Reshaping a helical minibinder against a DUF3253 protein

The starting design was a 92-residue minibinder that laid its second and third helices against a DUF3253 domain-containing protein from Cytophagales. The structures and outcomes described here are a structural model's predictions, plausible but never checked by experiment.

Target sequence: MIFAEDIRRTILKLADECGSDGTFGPPEVARAIDAKNWQQLLEQVNLVAHVLINEGKIIPKKSEKTVHEQFAKAPMGIKKAQ

Starting binder sequence: SEEELEREVRALERELRAVLAEYPPDDDDLIRELIRVFARAMRIEERMARVRFRDPARRRRLYRKVYRIAQIILAKIREAERERRRREREAQ

Structure prediction before any mutation:
Amino acid sequence: MIFAEDIRRTILKLADECGSDGTFGPPEVARAIDAKNWQQLLEQVNLVAHVLINEGKIIPKKSEKTVHEQFAKAPMGIKKAQ
Amino acid sequence: SEEELEREVRALERELRAVLAEYPPDDDDLIRELIRVFARAMRIEERMARVRFRDPARRRRLYRKVYRIAQIILAKIREAERERRRREREAQ
Repeated sequence: MIFAEDIRRTILKLADECGSDGTFGPPEVARAIDAKNWQQLLEQVNLVAHVLINEGKIIPKKSEKTVHEQFAKAPMGIKKAQ
Repeated sequence: SEEELEREVRALERELRAVLAEYPPDDDDLIRELIRVFARAMRIEERMARVRFRDPARRRRLYRKVYRIAQIILAKIREAERERRRREREAQ
């Protein structure tokens, strides 16, 4: 029963591993959690990522002006905040 | 405390219902509000891992409620995305 905590931890772990110059996306996060069935997690990963962006913990590769644009665009890149 | 967590879960349920009542599927602010409610659910999940429950069945019951709320939020975001795409196609 995967909800959010494992996803949150995985995003933050990958952000630390990539450093300030690296980026990763929702597929990398999802595959790290479940390599076999990762596609099923993409919506949840995207949602958790948006929460973390709103909290200032991670930064989207491209700055989005609205939440609508964030969900409508191709998978976003994620990078470590400060 | 486990009593405090139960109150927070009930408050989360009420907040989700209020957001869904106030923001129709085509409202540009709906997804933002759903993300805010989801963030609250995430914080409750995190606290459940740290709080010692006297009755494990109570922890499982509360966790299932929070999990259901998260699944409803995901479903409503999917609905809002479909509505947005429909409007864009019709506007072309």

The binder's second helix set Ile35, Phe38 and Met42 on a hydrophobic patch around target Leu47, Val48 and Val51. Its third helix ran from target Met1 and Phe3, past Glu43, to His68 and Phe71. Below, replacements always refer to the binder, and target residues are marked as such.

The first variant was Phe38Ala + Glu45Asp. Phe38 had rested on target Phe3, Ala4, Leu47 and Val48, while Glu45 lay against target Phe3 and hydrogen-bonded to the backbone of target Ala4 and Glu5. The variant ranked far worse. Alanine reached only target Leu47, and aspartate held only target Ala4. Both shorter side chains probably fell short of their partners, though their effects could not be separated.

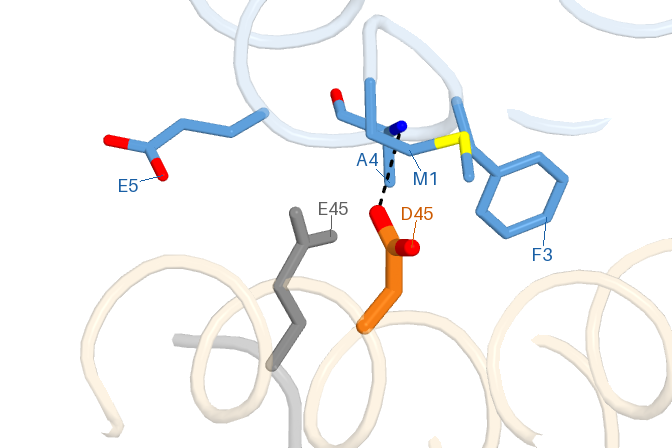
Glu45Asp beside target Met1, Phe3, Ala4 and Glu5, with the old side chain gray, the new one orange and target residues blue. Throughout, dashed lines are the polar contacts of just the one model drawn; some don't hold up in repeat predictions, and the text doesn't count them.

Ile35Ala + Glu45Ser + Glu81Asp shortened Glu45 along with Ile35, which had touched target Leu47, His50, Val51 and Phe71, and Glu81, which had leaned on target Phe71. Predicted binding was much weaker, with no reliable placement of the binder. Losing hydrophobic bulk and hydrogen-bonding reach together may have been too much.

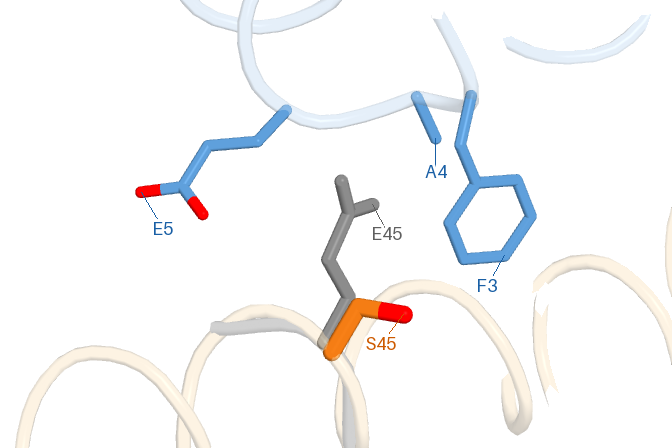
Glu45Ser near target Phe3, Ala4 and Glu5, overlaid on the earlier design's pose.

Tyr63Met replaced a ring on the third helix that had rested on target Met1. The modelled interface improved, and this became the working design. Methionine only grazed target Phe3, so the contacts hardly explain the gain. A flexible chain may have fitted more easily beside the target's N-terminus.

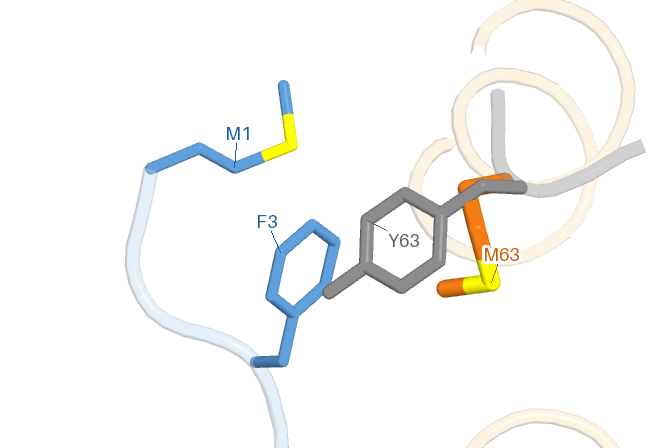
Tyr63Met with target Met1 and Phe3.

Ala39Leu + Arg84Trp enlarged two residues. Ala39 had sat against target Val51, and Arg84 had hydrogen-bonded to target His68. This variant ranked far worse, and the model could not settle on a complex. Leucine may have crowded a close approach between helices, but the tryptophan could also have been responsible.

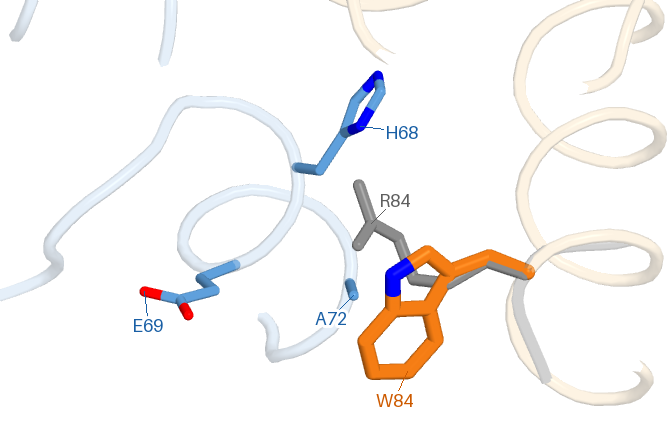
Arg84Trp near target His68, Glu69 and Ala72, superimposed on the earlier design's pose.

Next came Met42Ile + Ile72His. Met42 had contacted target Ala4, Arg8, Val48 and Val51, whereas Ile72 had no lasting partner on the target. Predicted binding was stronger, and both replacements joined the working design. Isoleucine kept the hydrophobic partners and let go of target Arg8, while His72 stayed off the interface. Elsewhere, binder Gln71 gained a hydrogen bond to target Gln44, and binder Glu46 and Arg64 met target Glu5 and Met1, respectively. A compact branched side chain may have seated the helix better, although it was not tested alone.

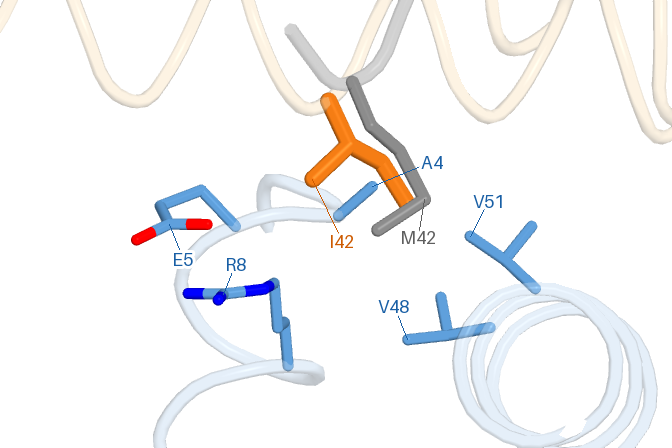
Met42Ile among target Ala4, Glu5, Arg8, Val48 and Val51.

Ile35Val + Phe38Met + Tyr67Leu altered Ile35, then on target Leu47 and Val51, Phe38 on target Ala4, Leu47 and Val48, and Tyr67 on target Met1 and Phe3. The modelled interface deteriorated sharply, leaving no dependable pose. All the new residues were hydrophobic, which suggests that size and shape mattered too.

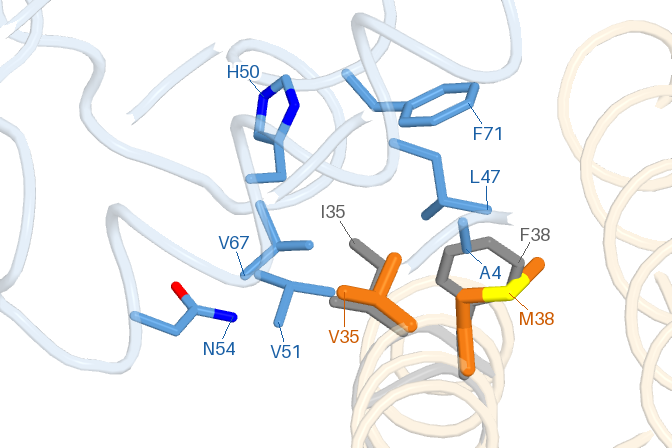
Phe38Met and Ile35Val laid onto the earlier design's pose, with target Ala4, Leu47, His50, Val51, Asn54, Val67 and Phe71.

In Arg43Thr + Glu45Leu + Arg84Gln, the outgoing Arg43 had only brushed target Glu55, Glu45 had bonded to the backbone of target Ala4 and Glu5, and Arg84 had bonded to target His68. The result ranked far worse, with the binder's position uncertain. Leucine's side chain cannot accept hydrogen bonds, making it a reasonable suspect, though not the only one.

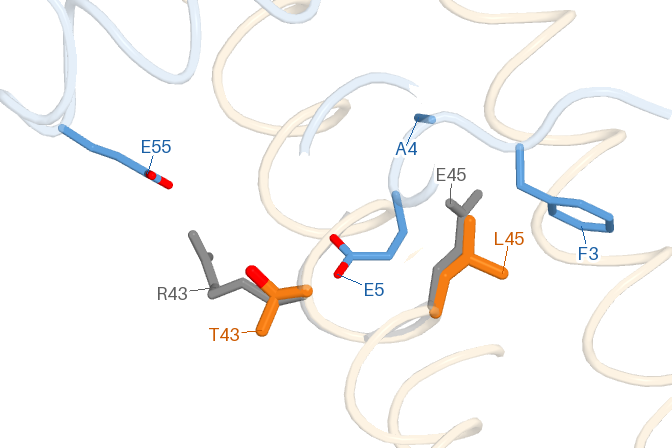
Glu45Leu and Arg43Thr near target Phe3, Ala4, Glu5 and Glu55, shown on the earlier design's pose.

Phe38Thr changed only the ring lying on target Ala4, Leu47 and Val48. Predicted binding was weaker. Threonine touched target Leu47 and Val51 but no longer Ala4 or Val48, and binder Gln71 lost its hydrogen bond. A new salt bridge from binder Glu46 to target Arg8 did not make up the difference. The small, partly polar residue probably covered too little of the patch.

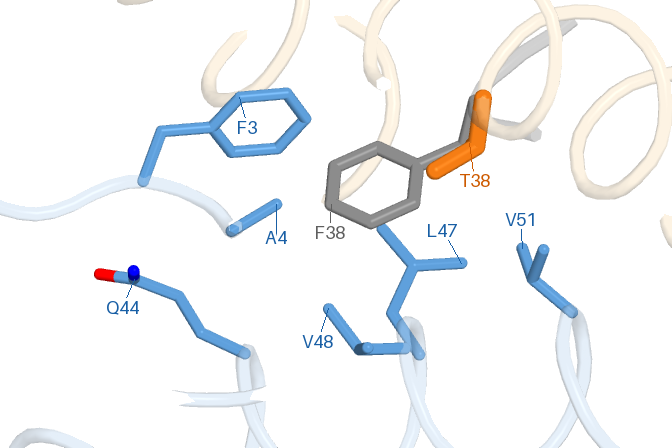
Phe38Thr with target Phe3, Ala4, Gln44, Leu47, Val48 and Val51.

Ile77Val + Glu81Ala + Arg82Glu concerned the far end of the third helix. Ile77 had touched target Leu47 and Phe71, Glu81 now hydrogen-bonded to target His68 and touched target Ala72, and Arg82 had no regular contact. The variant ranked better, and all three replacements were carried forward. Valine kept the same partners, alanine nestled against target His68 and Phe71, and Glu82 remained unengaged. Binder Arg85 formed a hydrogen bond to the backbone of target His68, and binder Glu88 also bonded to that residue. Smaller side chains perhaps let the helix draw closer, but the credit belongs to the set.

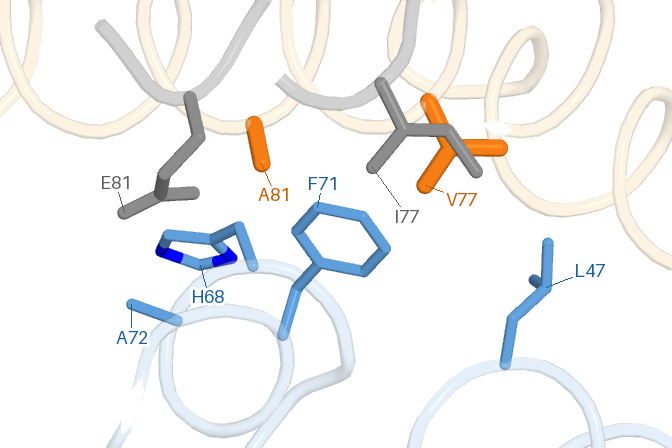
Ile77Val and Glu81Ala with target Leu47, His68, Phe71 and Ala72.

Arg84Leu removed a positive charge from a residue resting on target His68. The ranking was essentially unchanged, and the working design kept arginine. Leucine also lay on the histidine. The hydrogen bonds from binder Arg85 and Glu88 disappeared, while binder Ile31 and Ile35 reached target Phe71, so losses and gains may have cancelled.

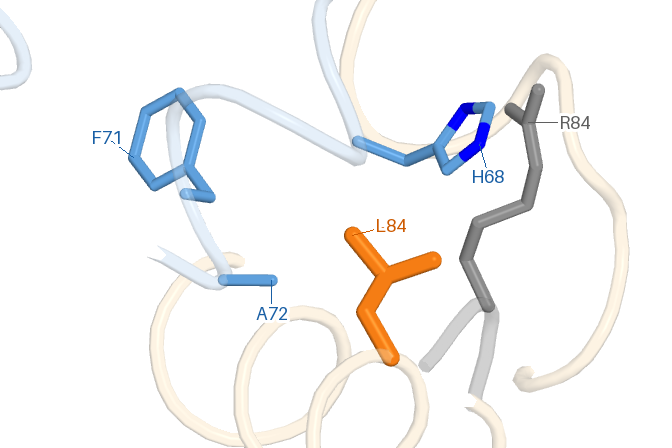
Arg84Leu beside target His68, Phe71 and Ala72.

Ile35Phe + Arg64Ile + Ala81Asn followed. Ile35 had been touching target His50, Val51 and Val67, Arg64 target Met1, and Ala81 target His68 and Phe71. Predicted binding fell steeply. Phenylalanine met target Leu47 and His50 but lost both valines, isoleucine stayed on target Met1, and asparagine found no stable partner. Larger residues at 35 and 81 may have disturbed a snug fit.

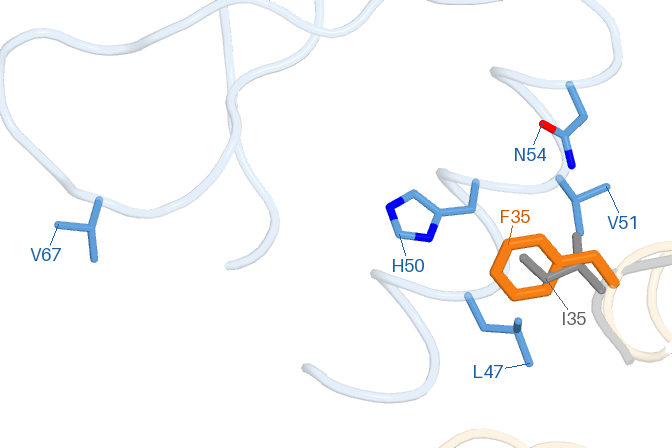
Ile35Phe among target Leu47, His50, Val51, Asn54 and Val67.

Arg7Ala + Arg52Pro + Met63Phe changed two arginines away from the interface and the methionine that now rested on target Phe3. It ranked worse. Phenylalanine retained that contact and the other two made none, so the contacts offer no explanation. A ring at 63 may be less suitable, as with the original tyrosine, or proline may have strained the binder's loop.

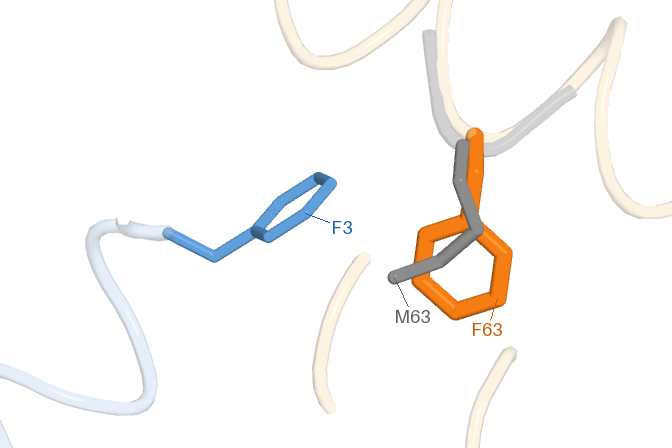
Met63Phe next to target Phe3.

Tyr67Leu + Arg78Met replaced the ring on target Met1 and Phe3 and an arginine that touched target Phe71 and formed a salt bridge with target Glu43. The modelled interface became much poorer. Leucine kept the tyrosine's partners, but methionine merely touched target Glu43, and the hydrogen bonds from binder Gln71 and Arg85 vanished. Losing the charge pair and the broad ring could each have contributed.

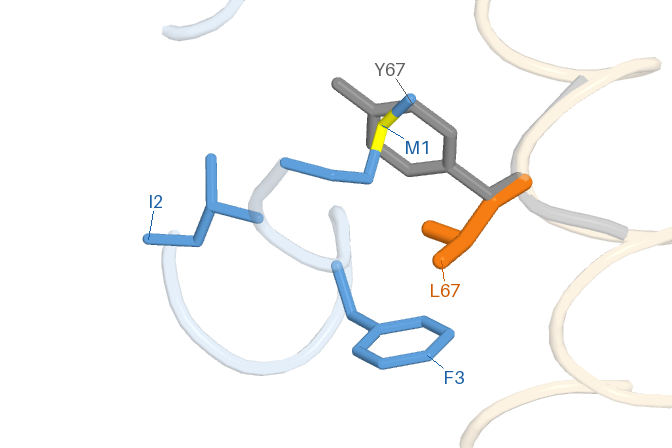
Tyr67Leu with target Met1, Ile2 and Phe3.

Phe38Ile + Tyr67Trp exchanged the ring on target Ala4, Leu47 and Val48 for a branched chain and enlarged the one on target Met1 and Phe3. The pair ranked far worse and yielded no trustworthy pose. Isoleucine may have underfilled its site, or tryptophan overfilled the other.

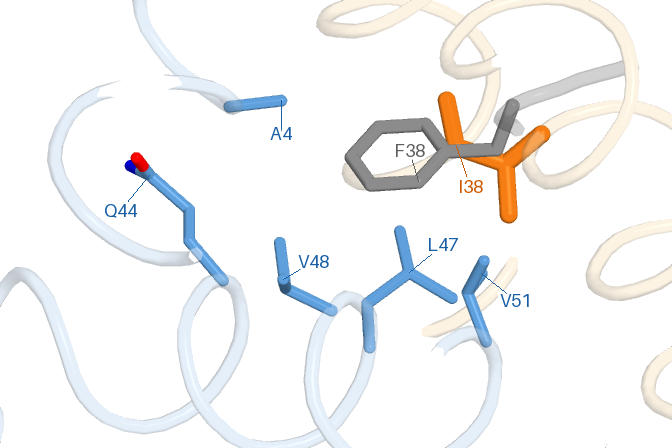
Phe38Ile placed on the earlier design's pose, with target Ala4, Gln44, Leu47, Val48 and Val51.

Another variant combined Ile42Val + Glu46Arg + Leu74Gln. Ile42 had contacted target Ala4, Glu5, Val48 and Val51, Glu46 target Glu5, and Leu74 target Glu43, Gln44, Leu47 and Phe71. Predicted binding was far weaker. Valine retained only target Ala4, and glutamine only target Leu47. Arginine made a salt bridge with target Glu5 but also approached the like-charged target Arg8. The lost hydrophobic packing probably outweighed the new charge pair.

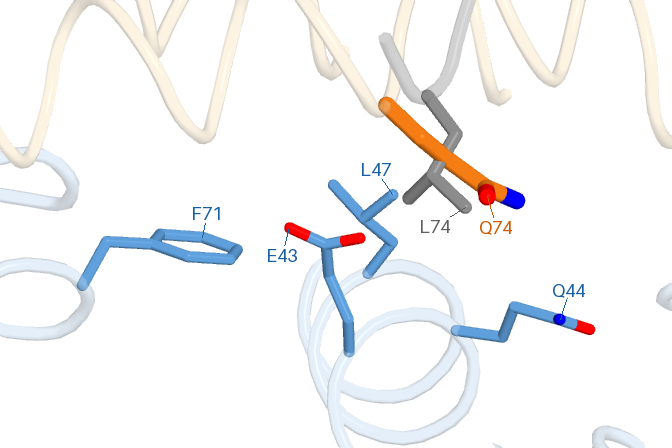
Leu74Gln with target Glu43, Gln44, Leu47 and Phe71.

Arg84Lys swapped one long, positive side chain for another against target His68. Predicted binding held about level, and the working design stayed as it was. Lysine made the same contact. Together with the leucine result, this suggested that the position did not depend on arginine or its charge.

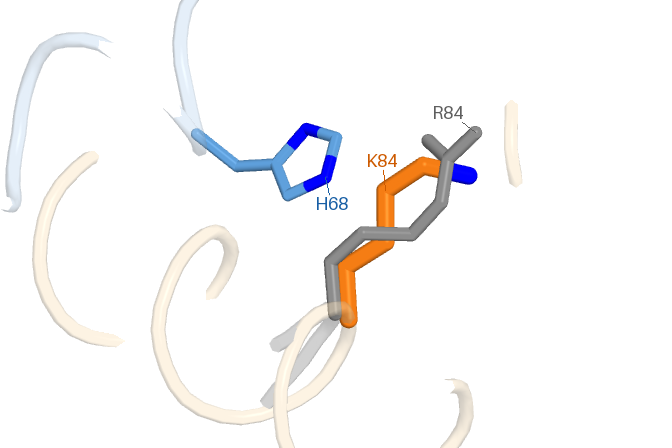
Arg84Lys beside target His68.

Val51Ala + Pro56Arg + Val77Leu altered binder Val51 and Pro56, neither in steady contact with the target, and Val77, which lay on target Leu47 and Phe71. The variant ranked worse. Leucine kept the same partners and the other two gained none, leaving the cause unclear. Extra bulk at 77 or a change around the binder's loop are both possibilities.

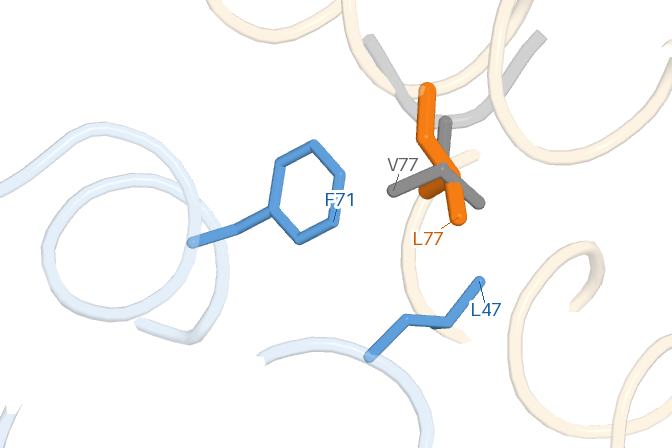
Val77Leu with target Leu47 and Phe71.

Tyr67Lys + Arg78Lys put lysine in place of the ring on target Met1 and Phe3 and the arginine on target Glu43 and Phe71. The modelled interface deteriorated badly. Lys67 kept the tyrosine's partners and Lys78 preserved the salt bridge, but its contact with target Phe71 was gone, as was the hydrogen bond from binder Gln71. Keeping the charge at 78 was not enough in this pair, perhaps because lysine lacks the flat surfaces of tyrosine and arginine.

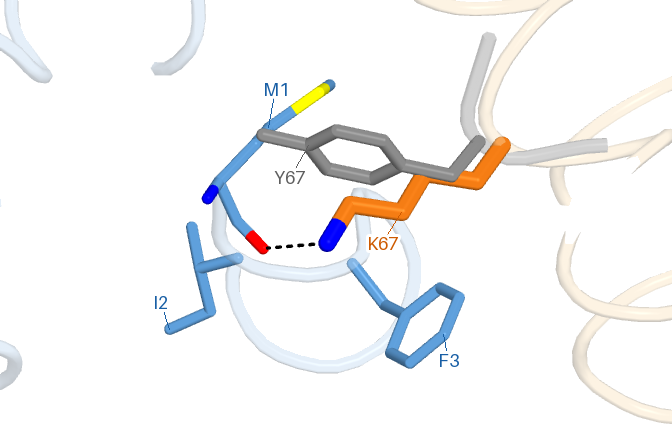
Tyr67Lys with target Met1, Ile2 and Phe3.

The best design overall carried Met42Ile + Tyr63Met + Ile72His + Ile77Val + Glu81Ala + Arg82Glu. It ranked far better than the start, and its interface was predicted with confidence.

Final binder sequence: SEEELEREVRALERELRAVLAEYPPDDDDLIRELIRVFARAIRIEERMARVRFRDPARRRRLMRKVYRIAQHILAKVREAAEERRRREREAQ

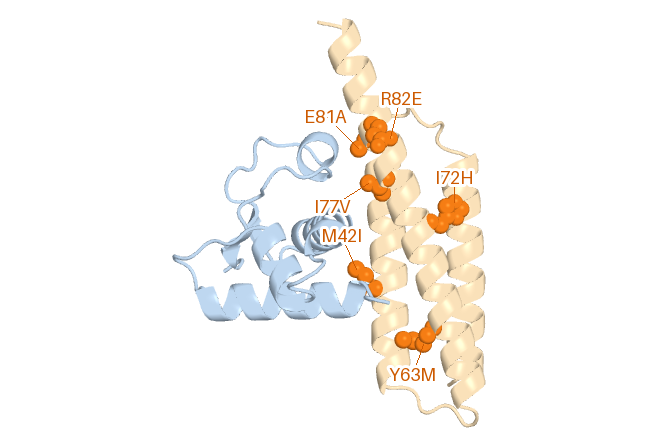
The final complex, with the target pale blue, the binder pale orange and the side chains that differ from the start as orange spheres.

For this target, the predictions favor closely fitted hydrophobic cover over its Leu47, Val48, Val51 and Phe71. On the binder, that means phenylalanine at 38, isoleucine at 35 and 42, leucine at 74, and small residues at 39, 77 and 81. At the target's N-terminus, they favor binder Tyr67 and a flexible Met63, with Glu45 long enough to bond to the backbone of target Ala4 and Glu5. Binder Arg78 pairing with target Glu43 and binder Gln71 bonding to target Gln44 complete the arrangement, while position 84 accepts arginine, lysine or leucine.

The predictions argue against shrinking Phe38. More tentatively, since these changes came in combinations, they also disfavor shortening Glu45 or making it nonpolar, replacing Tyr67 or Arg78, resizing Ile35, putting a polar residue at 74, and adding bulk where the helices approach the target closely.